Varying a nanobody against a bacterial GIY-YIG nuclease family protein

The target, a bacterial GIY-YIG nuclease family protein or one domain of it: MYYTYVLLSESDGKFYTGFTNDLKQRIEQHNKGYVESTNNRIPLKLIYYEACVDRNDALKREKYLRSYHDKQFLYKRLNSYLTG

The starting nanobody: QLQLQESGPGLVKPSETLSLTCTVSGGSIKDRNSLWSWIRQPPGKGLEWIGHILSSGASGYNPSLENRVTISVDTSKNQFSLKLSSVTAADTAVYYCARLDFNRLGIPSGGYRGQGTLVTVSS

Computed backbone of the complex, before any changes:
């Protein structure tokens, strides 16, 4: 099982999109400061994930969710979460 | 009890800057677990997240608005503010300030929203 996930940084208020085969372990690594791309952005909260069985489909999804134009997808998808 | 109140002009001319302040009472903005947020609802439409700010001053914005939006915080006045530049009629909406919290699992753990203030963009 492969996961494409989105974190919210409590230090900068911005999103991070990632990919993993072990979601719980990866979130722990982020918050312990072991992930170079986020080690200056902790604490991080998991706010969204998708799961699929194919590694390549999960990687394509990560690229999609990182793109500037497709960030609009996340804000529409998470609108109720972000508006309370 | 925590209360949030929006204030600012209810009428703004096109191309000018919309400016609102949220005054927080019954609690302190210095709460490090809170997202101090601006939300709007255009007439006949749903809620739209504008952005949020942390007590540290770090902010995150809706990418559809981020080139026109600034959110600021003044912890000494217990206030946070919204500036939206270059407004058009599409920016006419009820504007709300809010405090939103999530736990470490990303689950909402509380929220407070002001009464809202209508801002009309019109010549």
């Amino acid at each position: 099982m492969y996961y494409t996930y989105v974190l919210l940084s409590e230090s900068d208020g911005k999103f991070y999109t990632g990919f993993t085969n072990d979601l719980k372990q990866r979130i722990e690594q982020h918050n312990k400061g072991y992930v170079e791309s986020t080690n200056n952005r902790i604490p991080l909260k998991l706010i969204y994930y998708e799961a699929c069985v194919d590694r390549n489909d999960a990687l394509k999804r990560e690229k999609y969710l990182r793109s500037y134009h497709d960030k609009q997808f996340l804000y529409k998808r998470l609108n109720s979460y972000l508006t309370g | 009890q925590l209360q949030l109140q929006e204030s600012g002009p209810g009428l703004v001319k096109p191309s000018e800057t919309l400016s609102l302040t949220c005054t927080v009472s019954g609690g302190s903005i210095k709460d490090r677990n809170s997202l101090w947020s601006w939300i709007r609802q255009p007439p006949g439409k749903g809620l739209e997240w504008i952005g949020h700010i942390l007590s540290s001053g770090a902010s995150g914005y809706n990418p559809s608005l981020e080139n026109r939006v600034t959110i600021s915080v003044d912890t000494s006045k217990n206030q946070f503010s919204l500036k939206l530049s270059s407004v058009t009629a599409a920016d006419t909406a009820v504007y709300y300030c809010a405090r939103l919290d999530f736990n470490r699992l990303g689950i909402p753990s509380g929220g407070y929203r002001g009464q809202g203030t209508l801002v009309t963009v019109s010549s």

The site combines two neighboring surfaces of the target: strands and a loop spanning Leu8 to Phe15, with Lys45 nearby, and a largely helical stretch from Lys71 to Gly84. The nanobody's CDR2 meets the first, its framework rests against the second, and CDR3 reaches both. Numbering is sequential along each chain and follows no antibody scheme.

Every structure and every effect on binding here is computed, not measured. Each round alters the best design so far, the incumbent, and is compared with it. All substitutions are in the nanobody.

1. Ala58Val/Leu100Phe/Pro108Thr leaves predicted binding about as it is. In CDR3, Phe100 reaches the target's Tyr75, Leu78 and Asn79 but gives up Thr83 and Gly84, and Thr108 hydrogen-bonds to the backbone of target Ile47. CDR2's Val58 adds contact with target Gly13. The pose shifts, however, and framework Ile39 and Leu47 lose their hold on the helix. Gains and losses seem to cancel, and the starting design stays.

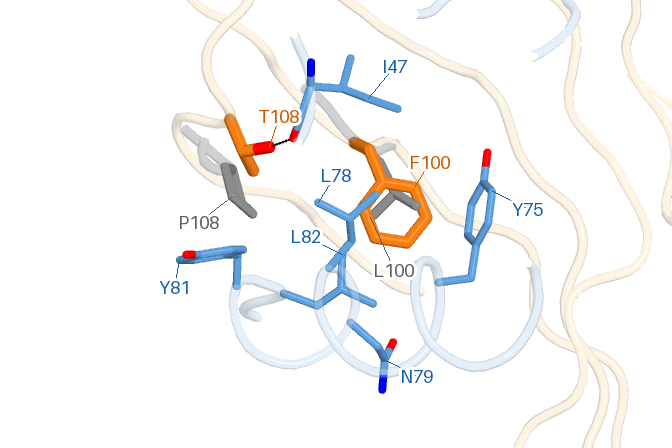
Leu100Phe and Pro108Thr near target Ile47, Tyr75 and Tyr81, with the old binder laid onto the new pose, old side chains in gray, new ones in orange and target residues in blue. In every panel, a dashed line is a polar contact in that particular model; the text counts only contacts that most of the models share.

2. For the His52Ser/Arg104Gln/Gly106Leu variant, predicted affinity declines. In the incumbent, His52 of CDR2 hydrogen-bonds to the backbone of target Gly13, while in CDR3 Arg104 grazes target Lys45 and the Gly106 backbone bonds to target Tyr81. The variant cannot be placed reliably. Serine may be too short to replace histidine, but any of the three substitutions could be responsible.

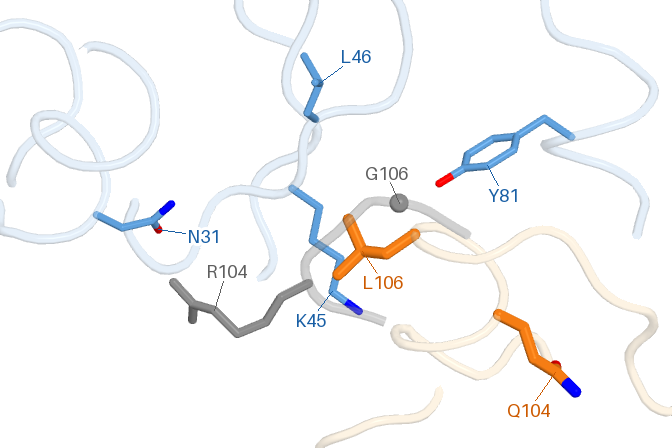
Gly106Leu and Arg104Gln laid onto the incumbent's pose, near target Lys45 and Tyr81.

3. The short version for Ser59Met: worse predicted binding. Ser59, in CDR2, hydrogen-bonds to target Lys14 through its backbone, which methionine could in principle do too. A long side chain may be awkward here, though there is no dependable model of the variant to confirm it.

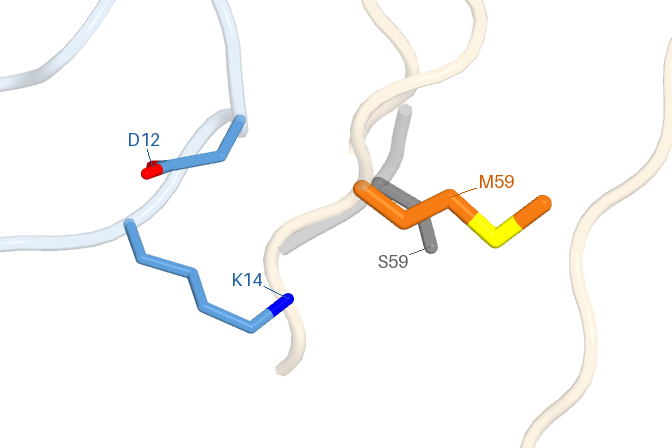
Ser59Met laid onto the incumbent's pose, beside target Asp12 and Lys14.

4. Ala58Gly does little to modelled binding. Removing the methyl group reduces this CDR2 residue's packing against target Asp12 to a light touch, while neighboring Ser59 gains a backbone-to-backbone hydrogen bond with that same aspartate. One plausibly offsets the other, and the incumbent is unchanged.

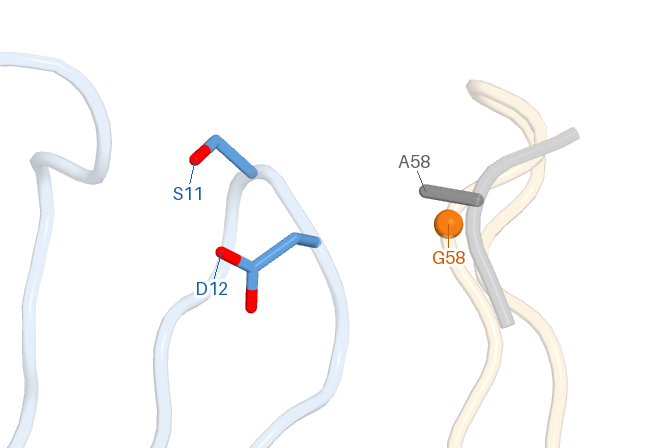
Ala58Gly beside target Ser11 and Asp12.

5. For Ser59Thr/Asn103Asp/Arg104Ala, computed affinity holds steady. Thr59, compact like serine, keeps the backbone bond to target Lys14. In CDR3, Asp103 only skims target Lys45, as the asparagine does, and Ala104 adds a backbone hydrogen bond to that lysine. The interface changes little, and none of the three is carried forward.

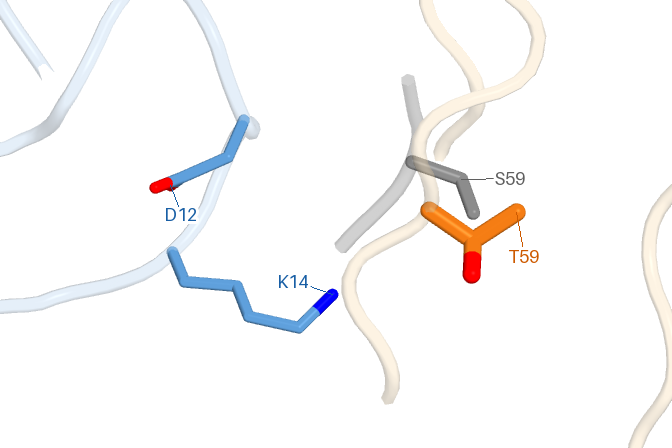
Ser59Thr beside target Asp12 and Lys14.

6. The short version for Ile107Arg: better predicted binding. Neither residue makes a lasting target contact from this CDR3 position in this round. Elsewhere, the nanobody's Asn103 gains a hydrogen bond to target Lys45, and framework Trp49 loses its backbone bond to target Asn79. Arginine may change how the loop sits, but the contacts offer no direct explanation. This variant becomes the incumbent.

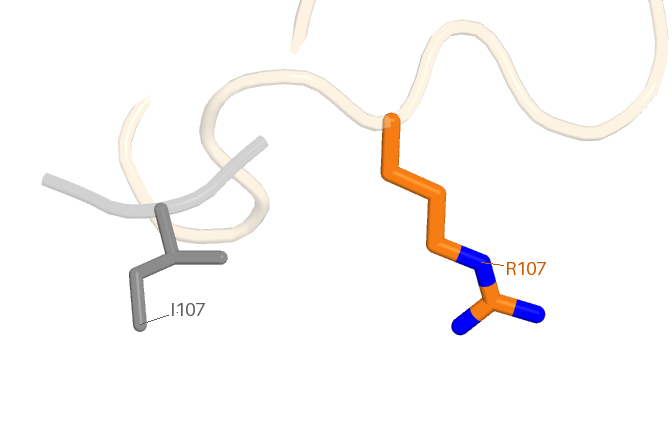
Ile107Arg with the old binder laid onto the new pose and no target residue close enough to draw.

7. His52Tyr/Leu54Val/Phe102Thr is predicted to weaken binding greatly. In the incumbent, His52 bonds to the backbone of target Gly13, Leu54 brushes the adjoining target loop, and CDR3's Phe102 packs against target Leu8 and Glu10. No trustworthy pose emerges for the variant. Crowding at 52 and loss of the aromatic ring at 102 are both plausible causes, and this round cannot separate them.

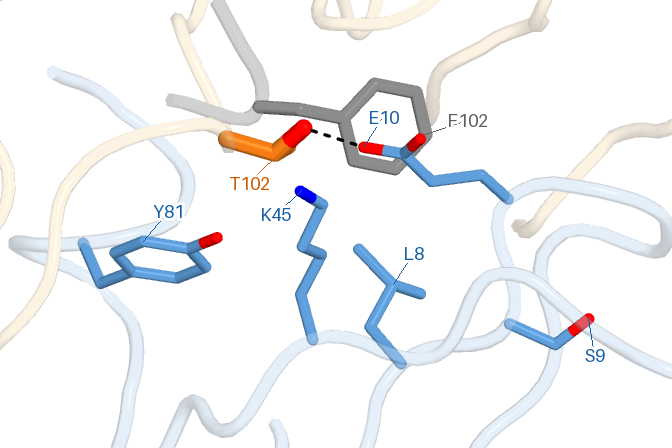
Phe102Thr among target Leu8, Glu10, Lys45 and Tyr81.

8. For Ser56Asp/Ser59Arg/Leu105Asn, expected affinity falls sharply. Beforehand, CDR2's Ser56 and CDR3's Leu105 only graze target Ser11 and Tyr81, respectively, and the Ser59 backbone bonds to target Lys14. The variant's placement is uncertain. Arginine would bring a long, positive side chain near that lysine, echoing the trouble with methionine, though the other substitutions may contribute.

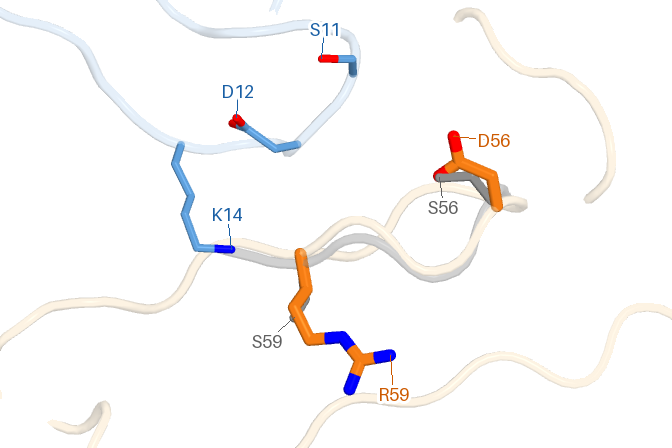
Ser59Arg and Ser56Asp laid onto the incumbent's pose, near target Ser11, Asp12 and Lys14.

9. The short version for Asn103Asp: binding is expected to be much worse. Asn103 hydrogen-bonds to target Lys45 in the incumbent, and a negative charge might seem a natural partner, yet the variant has no convincing pose. The same substitution is tolerated alongside others in round 5, so its cost seems to depend on the surrounding sequence.

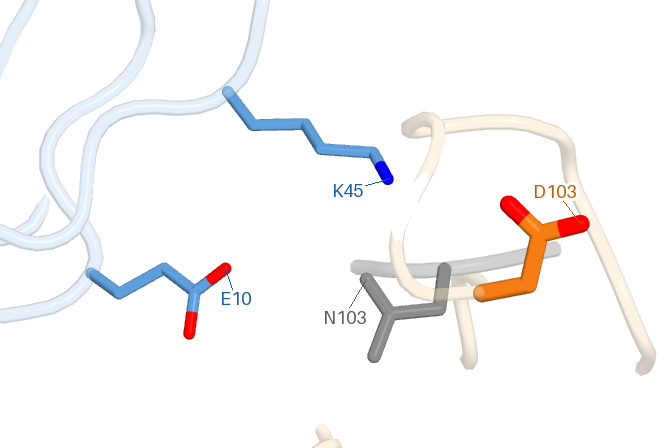
Asn103Asp laid onto the incumbent's pose, near target Glu10 and Lys45.

10. What Gly60Tyr does to predicted binding is strengthen it. Glycine scarcely reaches target Gly13 from CDR2, whereas tyrosine lies against the target's Gly13, Lys14 and Phe15, probably filling unused space along the strand. The nanobody's Asn33 and Arg104 gain hydrogen bonds to the backbones of target Glu10 and Tyr81, while its Ser59 and Asn103 lose their bonds to target lysines. Tyr60 joins Arg107 in the incumbent.

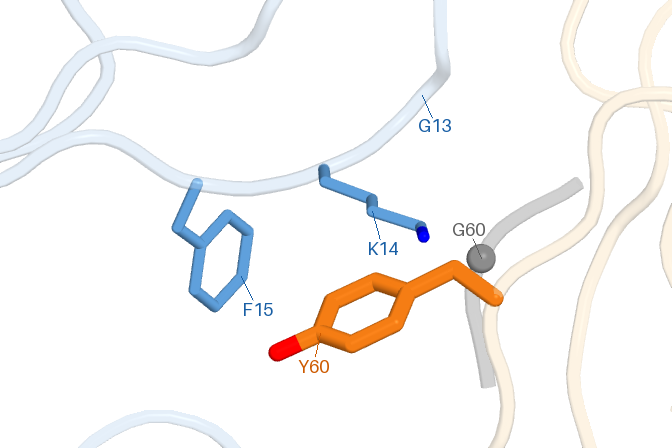
Gly60Tyr beside target Gly13, Lys14 and Phe15.

11. For the Leu54Phe variant, modelled affinity drops steeply. Leu54, in CDR2, now nestles against target Ser11, Asp12 and Gly13. Phenylalanine is also hydrophobic, but its larger, rigid ring may not fit against this turn. Without a reliable pose, that remains an inference.

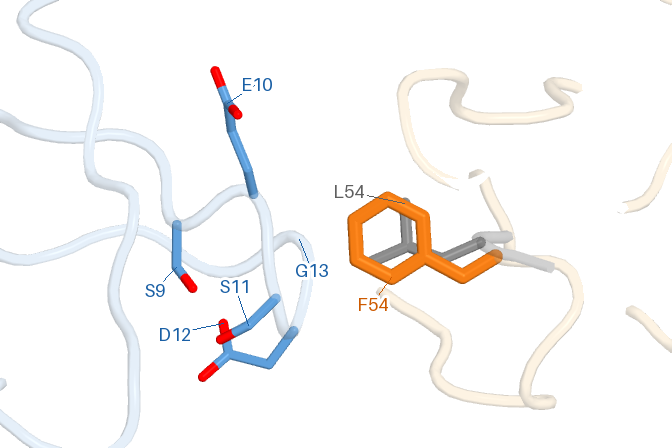
Leu54Phe beside the target stretch from Ser9 to Gly13.

12. The short version for His52Gln: predicted binding is far weaker. Glutamine can donate a hydrogen bond, as His52 presumably does to the backbone of target Gly13, but the variant finds no well-defined placement. Polarity alone seems insufficient, and the ring's shape may matter for aiming the bond.

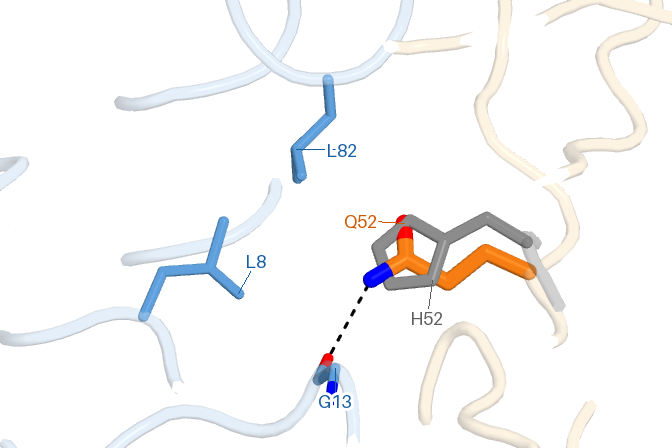
His52Gln near target Leu8, Gly13 and Leu82.

13. Ser59Asp/Arg104Pro/Gly106Asn strengthens computed binding. Asp59, like serine, only brushes target Asp12 and Lys14, and position 106 has no steady contact before or after. Pro104 keeps the packing against target Tyr81 but loses arginine's hydrogen bond to its backbone. The nanobody's Arg107 now supplies such a bond and also packs against that tyrosine. Proline may stiffen CDR3 usefully, though no substitution can be credited alone. All three enter the incumbent.

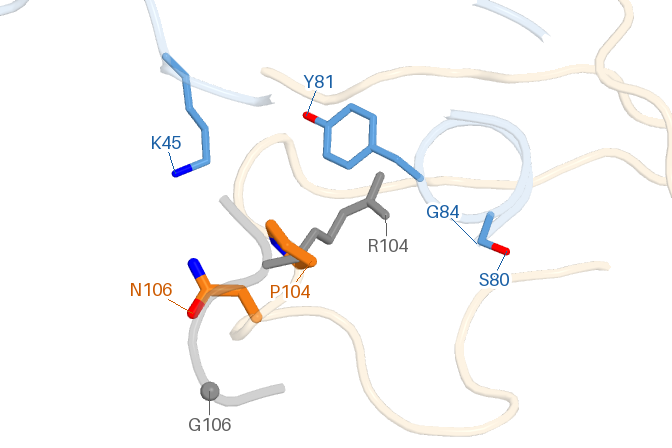
Arg104Pro and Gly106Asn near target Lys45, Ser80, Tyr81 and Gly84.

14. For Asp59Ser/Tyr60Thr/Phe102Asn, predicted affinity declines severely. Ser59 recovers its backbone bond to target Lys14, and Thr60 bonds to the backbone of target Gly13, but tyrosine's broad packing is gone. Asn102 retains contact with target Glu10 while losing target Leu8 and Tyr81, and neighboring Asn103 no longer rests against target Lys45. The new hydrogen bonds apparently cannot make up for the two aromatic rings.

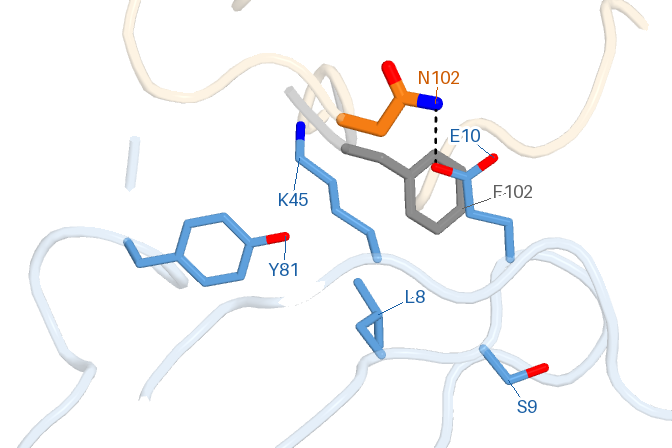
Phe102Asn among target Leu8, Glu10, Lys45 and Tyr81.

15. The short version for Phe102His: much worse modelled binding. Histidine keeps the backbone bond to target Tyr81 and adds a hydrogen bond to target Glu10, but no longer packs against target Leu8. The nanobody's Asn33 and Leu54 also lose contacts with target Glu10 and Gly13, respectively. This lone substitution suggests that the leucine needs a nonpolar partner, for which a polar ring is a poor stand-in.

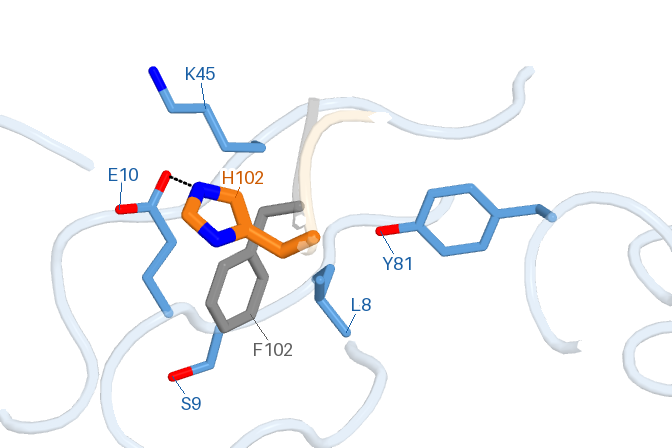
Phe102His with target Leu8, Glu10, Lys45 and Tyr81.

16. What His52Leu does to expected binding is weaken it greatly. Leucine offers similar bulk, but its side chain cannot hydrogen-bond to the backbone of target Gly13, and the variant's pose is unresolved. Together with the glutamine result, this suggests that the position needs both histidine's shape and its polarity.

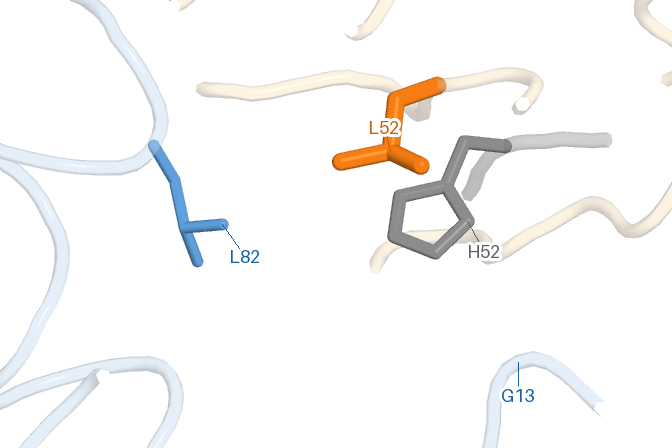
His52Leu near target Gly13 and Leu82.

17. For Tyr60Gly/Asn103Asp/Arg107Ile, computed affinity declines. Gly60 gives up the packing along target Gly13 to Phe15, and Ile107 loses arginine's hold on target Tyr81. Asp103 does form a salt bridge with target Lys45, and the nanobody's Asp59 gains a backbone bond to target Lys14, but these appear too little to cover the losses. The incumbent stands.

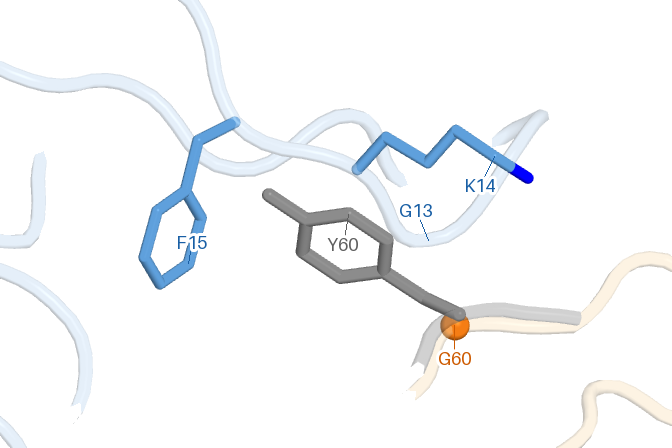
Tyr60Gly beside target Gly13, Lys14 and Phe15.

The best design overall comes from round 13 and carries Ser59Asp/Gly60Tyr/Arg104Pro/Gly106Asn/Ile107Arg. Its predicted binding is far better than the starting design's, and its interface is modelled with moderate confidence.

Its sequence: QLQLQESGPGLVKPSETLSLTCTVSGGSIKDRNSLWSWIRQPPGKGLEWIGHILSSGADYYNPSLENRVTISVDTSKNQFSLKLSSVTAADTAVYYCARLDFNPLNRPSGGYRGQGTLVTVSS

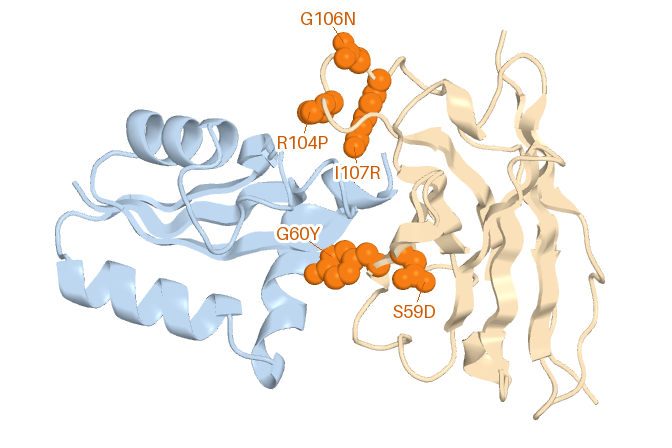
The whole final complex, with the target in pale blue, the nanobody in pale orange and side chains that differ from the start as orange spheres.

What does this target want from a binder? Along its strands and loop, the predictions favor a nanobody with His52 bonding to the backbone of target Gly13, Leu54 fitting the turn, Tyr60 covering target Gly13 to Phe15, and a nonpolar Phe102 against target Leu8. On the helical side, the nanobody's hydrophobic Ile39, Leu47, Trp49 and Leu100 cover target Tyr75, Leu82 and Thr83, though none is tested alone.

In CDR3, the predictions also favor Arg107, which ends up against target Tyr81, and Asn103 beside target Lys45. The nanobody's Asp59, Pro104 and Asn106 are supported only as a group.

The predictions disfavor replacing His52, a bulky ring at 54, long side chains at 59 and polar residues at 102. In these models, an added hydrogen bond or salt bridge does not rescue a variant that gives up the aromatic packing at nanobody position 60 or 102.